# Tuning a nanobody against a Treponema pedis PqqD family protein

The target is a PqqD family protein from Treponema pedis, possibly a single domain of it. The site is a largely helical face, bordered by strands and a loop, that mixes charged and hydrophobic side chains.

Target sequence: MNLKEYVLFRFEEKLNETCLIFDLKNYKCYTVGKDEYIILKGIQDNQPMKYLASMLKHSYENYTQSEIEHKIKTFIDELVNLDLIEV

Starting nanobody: QVQLQESGGGLVQPGGSLRLSCAASGRTFSRYTMGWFRQAPGKGREFVASISASGGFPDYTDSVKGRFTISRDNAKNTMYLQMNNLKPEDTATYYCARIRALNLRISAENAEHWGQGTQVTVSS

This is the structural model for those sequences.
């Protein structure tokens, strides 16, 4: 899966670890957090689902690996629905 | 403009069942994760259940797992919450809301376009 060519994202450590997602095709911006940035960076780097979930484990200590993968799949489903990713 | 309207609440005895509906207007329903929240008197709105845009990824708070089932029908712009084996602690006003896009954590702070709520009372 690949982010669409018109999608950019930027991590803003100085803005309370905010990640901005820019949809340059539709002129939209989404404000998300550090965990979403980790997923986007991992997708950009072609990381497998298990690796993405393991990187989020410290943020989701009360969740199993499978539950974290479920959350990532929901996030990817939203990216597909917003036309921000090609799967 | 999105408008949400909950229905299906009522008074039931412990162990009973209710099915809540959330009817949405506008074209945004099928594109977003939707959620159910509840608010008991004197408390904030707490997460109950959510369902992804496609309907493939339901999620639940621990206290309702195995008892509640969320579903959606995107053709009808409607989300449902089937509540089985109801307990007195489930008593609350139930709200549906659209979840702000691309947020992994679902909470009242990232929910928007709230409905007016429907009362569920579980009492002997």

All structures and binding outcomes here are computed predictions, and none comes from an experiment. Numbering runs sequentially along each chain, without an antibody scheme.

The nanobody initially engages mainly through CDR2 and CDR3. Each candidate is built on, and compared with, the best design so far, called the parent.

## N103H

Asn103 in CDR3 only grazes the target's Thr31, Glu36 and Glu78. The histidine candidate is a better predicted binder and becomes the parent. His103 keeps those light contacts and also brushes Val32, too little change to explain the gain clearly.

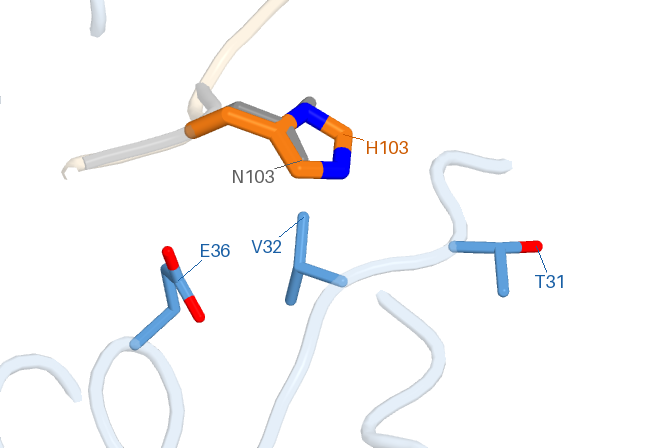
N103H beside Thr31, Val32 and Glu36, with the old side chain gray, the new one orange and target residues blue. The close-ups each come from a single predicted structure, whose polar contacts are dashed; some don't hold up in repeat predictions, and the text doesn't count them.

## F57D + L102R

Phe57 in CDR2 lies against the target's His70, Lys73, Thr74 and Asp77. Leu102 in CDR3 nestles among target Tyr30, Phe75, Glu78, Leu79 and Leu82, its backbone hydrogen-bonding to Glu78. This candidate is a far poorer predicted binder, with no reliable placement. Both substitutions put charge where hydrophobic packing was, so either could be responsible.

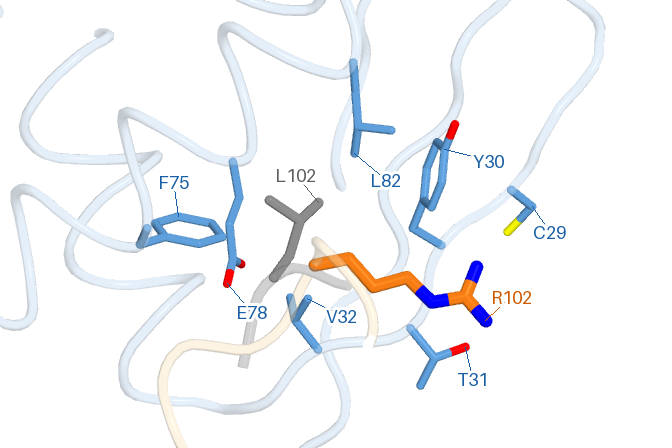
L102R among target Tyr30, Phe75, Glu78 and Leu82.

## G55D + F57Y

Gly55 in CDR2 has no stable contact, while Phe57 covers the target's His70, Lys73, Thr74 and Asp77. The result is a far better predicted binder, and both substitutions carry forward.

Asp55 hydrogen-bonds to target His70 and forms a salt bridge with Lys73, while Tyr57 packs only on His70. Elsewhere, the nanobody's Thr33 and Asp59 gain hydrogen bonds to Glu78 and Tyr63 respectively, and its Arg31 no longer sits near the like-charged Lys28. Charge complementarity probably helps, though the substitutions share the credit.

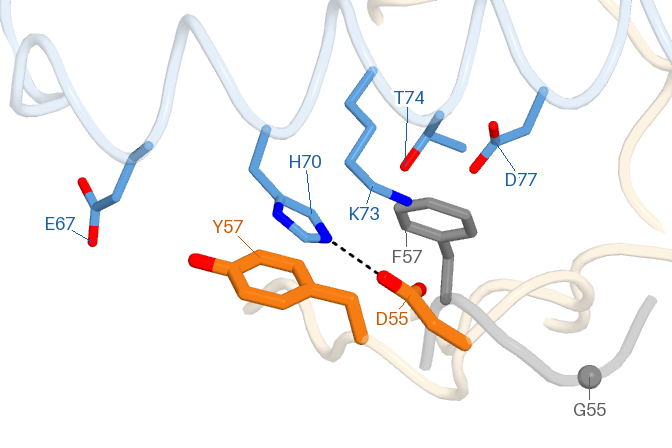
G55D + F57Y beside target His70, Lys73, Thr74 and Asp77.

## S52L + A101T

Ser52 in CDR2 skims the target's Thr74, and Ala101 in CDR3 rests on its Glu78. Together the substitutions give a much poorer predicted binder. Leu52 reaches target Lys73 and Thr74, but Thr101 scarcely meets Glu78, and the nanobody's Thr33 and Asp59 lose their hydrogen bonds. Added bulk may displace the loops.

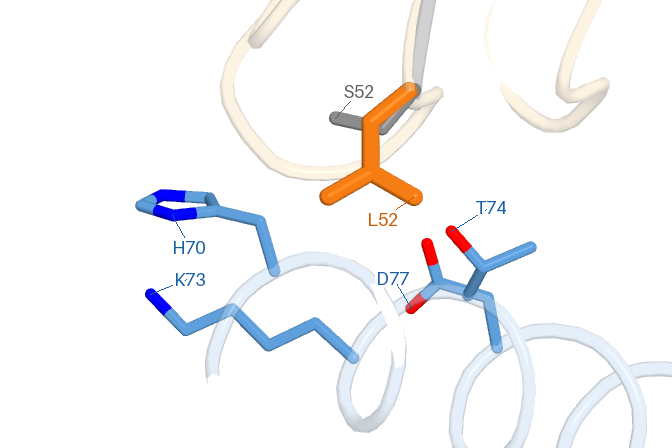
S52L near target Lys73 and Thr74, with the old binder overlaid on the new pose.

## H103Y + R105K

His103 now hydrogen-bonds to the target's Thr31 backbone and packs on Val32. Arg105 in CDR3 bonds to the target's Ser59 backbone and leans on Tyr60. This pair makes a poorer predicted binder. Tyr103 preserves the histidine's contacts, whereas Lys105 loses the bond and only brushes target Glu36 and Tyr60, making lysine the likelier cause.

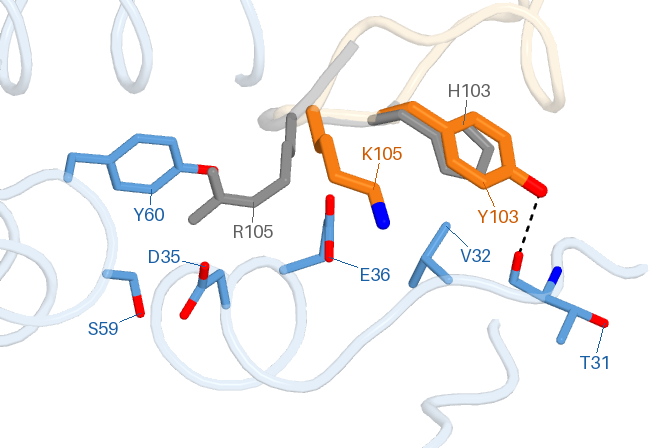
H103Y + R105K with target Thr31, Val32, Ser59 and Tyr60.

## Y57S + D59L

Tyr57 rests on the target's His70. Asp59, also in CDR2, forms a salt bridge with target Lys71 and both packs against and hydrogen-bonds to Tyr63. The candidate is a far poorer predicted binder. Neither new residue holds a contact, and the nanobody's Thr33, Ser54 and Asp55 lose hydrogen bonds, suggesting that CDR2 loosens as a unit.

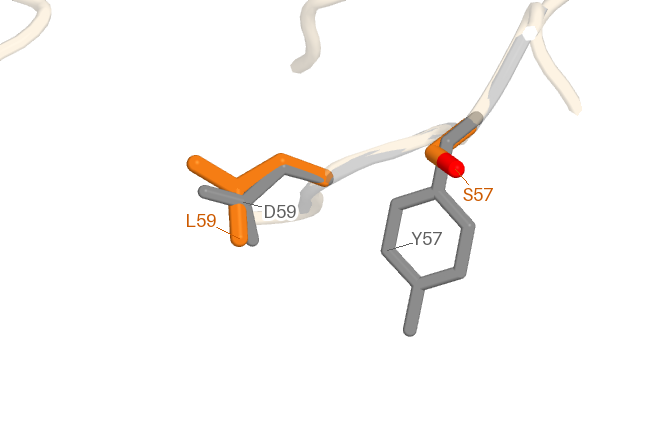
Y57S + D59L, with the old binder overlaid on the new pose and no target residue close enough to draw.

## S54D + R105F

Ser54 in CDR2 hydrogen-bonds to the target's Asp77, while Arg105 engages Ser59 and Tyr60. Predicted binding is essentially unchanged, and the parent stays. Asp54 brings like charge close to Asp77, but Phe105 packs broadly on target Asp35, Tyr60, Tyr63 and Lys71. That packing may offset both the repulsion and the lost hydrogen bonds to target Asn62 and Tyr63.

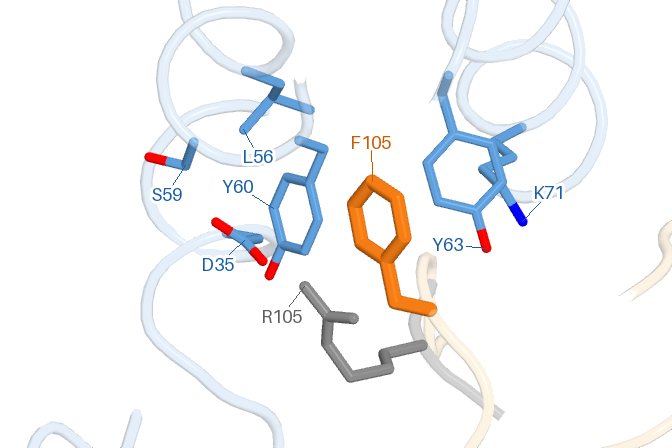
R105F among target Asp35, Tyr60, Tyr63 and Lys71.

## D55N + R105T

Asp55 pairs with the target's His70 and Lys73, and Arg105 with its Ser59 backbone and Tyr60. Here the candidate is a poorer predicted binder. Neutral Asn55 loses the salt bridge and hardly reaches His70, while Thr105 trades the arginine's contacts for a hydrogen bond to Tyr60. The missing charge at 55 plausibly contributes.

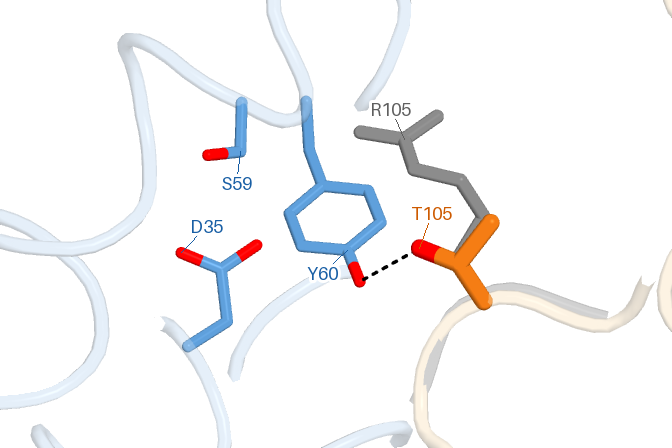
R105T near target Asp35, Ser59 and Tyr60.

## S52T + L102Y

Ser52 lightly touches the target's Thr74, and Leu102 fills the pocket between Tyr30 and Phe75. A much poorer predicted binder results. Thr52 packs on Thr74, and Tyr102 lies against target Thr74, Phe75 and Glu78 but gives up Tyr30, Leu79, Leu82 and the backbone bond. The ring probably fits the pocket badly.

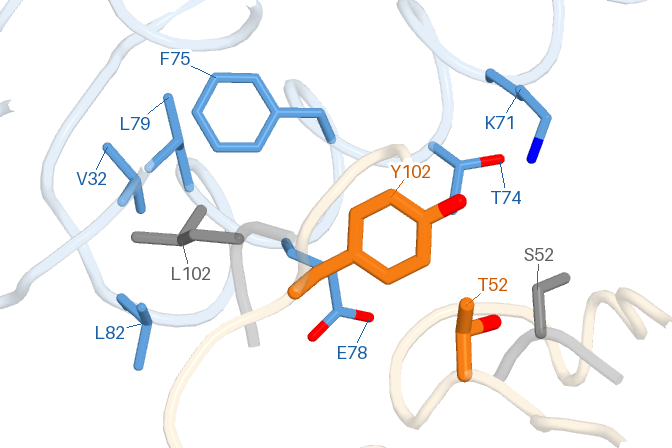
S52T + L102Y near target Thr74, Phe75 and Glu78.

## L104E

Leu104 in CDR3 packs on the target's Asp35, Glu36, Ile39 and Lys71, with backbone hydrogen bonds to Glu36 and Lys71. Glutamate makes a far poorer predicted binder, and no dependable pose emerges. A carboxylate here would likely be partly buried beside two target acids.

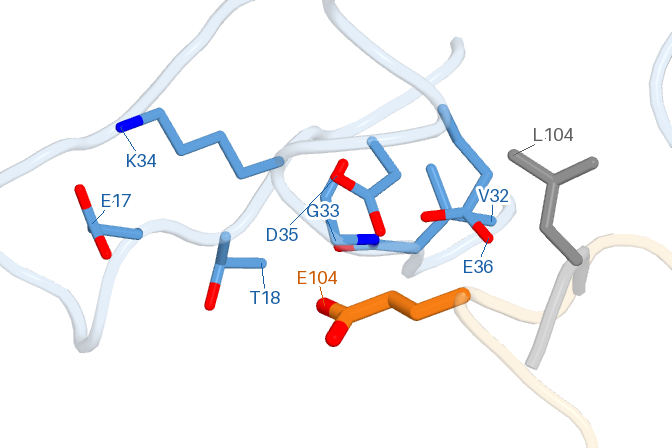
L104E near target Asp35 and Glu36, overlaid on the parent's pose.

## L102V + R105I

Leu102 spans the target's hydrophobic pocket, while Arg105 bonds to the Ser59 backbone beside Tyr60. This candidate is a much poorer predicted binder. Val102 touches target Tyr30, Val32 and Leu79 but loses Phe75, Glu78 and Leu82, and Ile105 keeps only Tyr60. Valine seems too short for the pocket, although both substitutions shed contacts.

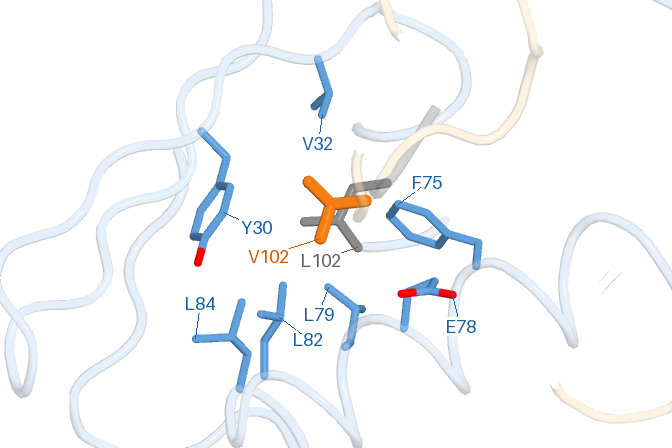
L102V among target Tyr30, Val32, Phe75 and Leu79.

## D59W + L104R

Asp59 links the target's Tyr63 and Lys71, and Leu104 sits against Asp35, Glu36, Ile39 and Lys71. The combination is a far poorer predicted binder that cannot be placed with confidence. Tryptophan cannot form the salt bridge, and arginine may be too long and polar for its niche despite the nearby acids.

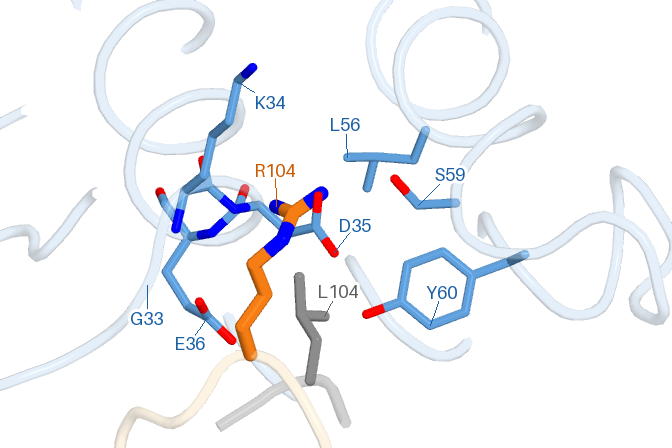
L104R near target Asp35, Glu36 and Tyr60, overlaid on the parent's pose.

## Y57E

Tyr57 packs on the target's His70. With glutamate there, the nanobody is a much poorer predicted binder. Glu57 still meets His70, but binder Asp59 loses target Tyr63, and framework Asp62 loses its hydrogen bond to target Asn62. The ring may help position its neighbors.

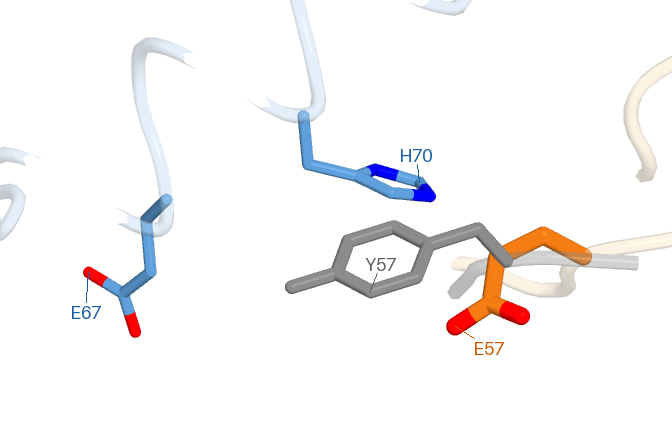
Y57E beside target Glu67 and His70.

## Y57V + D59I

Tyr57 lies on the target's His70, and Asp59 engages Tyr63 and Lys71. These substitutions yield a far poorer predicted binder. Val57 retains His70, but Ile59 only skims Tyr63 and Lys71, and the nanobody's Thr33 releases Glu78. Aliphatic side chains apparently cannot replace the ring and acid together.

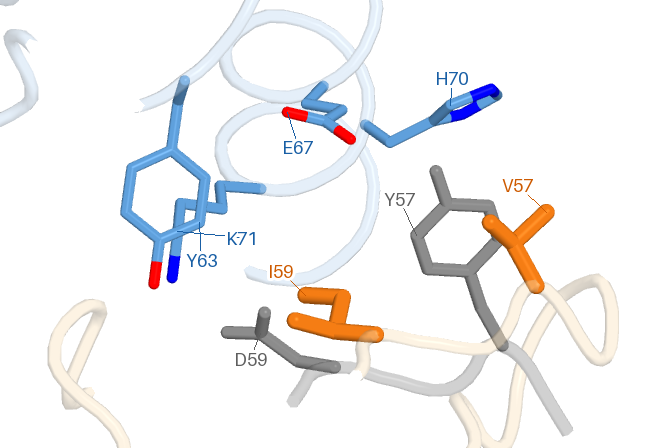
Y57V + D59I with target Tyr63, His70 and Lys71.

## A101P + L104V

Ala101 rests on the target's Glu78, and Leu104 on Asp35, Glu36, Ile39 and Lys71. The candidate is a better predicted binder and takes over as the parent. Pro101 packs on target Leu82. Val104 keeps the backbone bond to Glu36 and packs on target Glu36, Tyr60, Lys71 and Phe75. Proline may stiffen CDR3 while valine fits snugly, but their contributions cannot be separated.

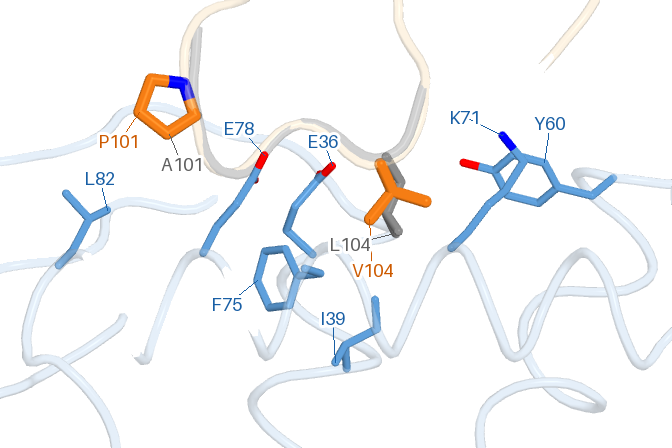
A101P + L104V with target Glu36, Tyr60, Phe75 and Leu82.

## L102R + R105Y

Leu102 still occupies the pocket lined by the target's Tyr30, Phe75 and Leu79, and Arg105 holds Ser59 and Tyr60. This is a far poorer predicted binder, lacking a trustworthy pose. Since an aromatic residue at 105 was tolerated earlier, the charge at 102 is the main suspect.

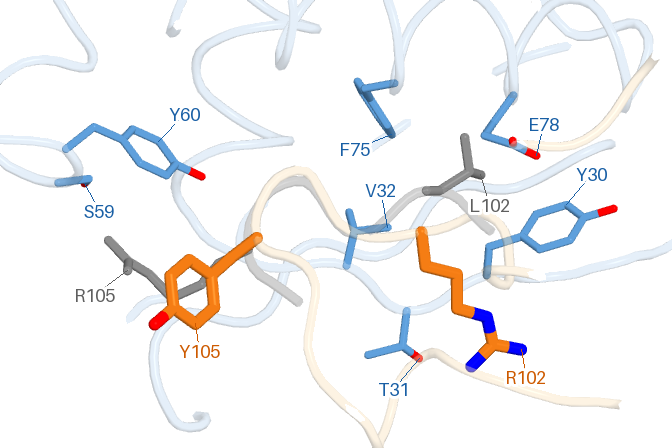
L102R + R105Y with target Tyr30, Ser59, Tyr60 and Phe75.

## Y57T + L102D

Tyr57 contacts the target's His70, and Leu102 its hydrophobic pocket. The pair produces a much poorer predicted binder with no convincing placement. Aspartate would put a charge among nonpolar side chains and near target Glu78, while threonine removes the ring. Both probably hurt.

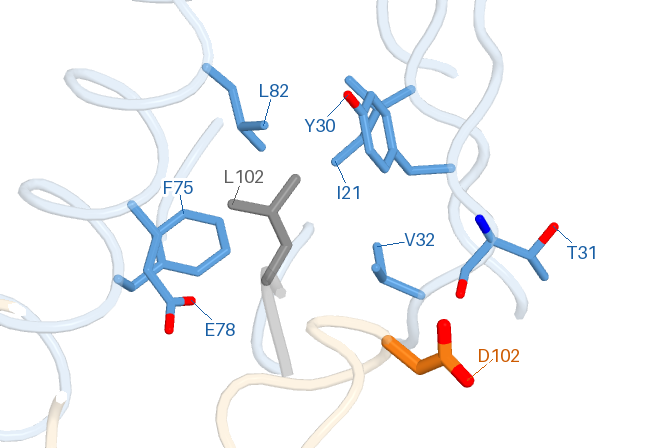
L102D near target Tyr30, Phe75 and Glu78, overlaid on the parent's pose.

## The resulting design and what the target favors

The best design carries G55D + F57Y + A101P + N103H + L104V. It is a far better predicted binder than the start, with a confidently modelled interface.

Final nanobody: QVQLQESGGGLVQPGGSLRLSCAASGRTFSRYTMGWFRQAPGKGREFVASISASDGYPDYTDSVKGRFTISRDNAKNTMYLQMNNLKPEDTATYYCARIRPLHVRISAENAEHWGQGTQVTVSS

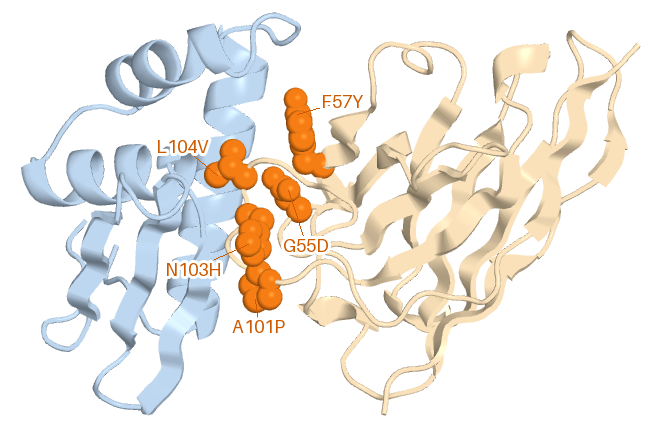
The final complex, with the target pale blue, the binder pale orange and side chains that differ from the start as orange spheres.

In CDR3, the predictions favor leucine at 102, filling the pocket of target Tyr30, Phe75, Leu79 and Leu82. Every replacement fares badly, although none is tried alone. Around it they favor proline at 101, histidine at 103 and a compact hydrophobic residue at 104. Arginine suits 105, where phenylalanine may also serve.

In CDR2, they favor aspartates at 55 and 59, facing target Lys73 and Lys71, with an aromatic ring at 57 against His70. The nanobody's Ser54 and Thr33 add hydrogen bonds to target Asp77 and Glu78. The models argue against charge at 102 or 104, loss of the ring at 57, hydrophobic replacements for Asp59 and, more tentatively, extra bulk at 52.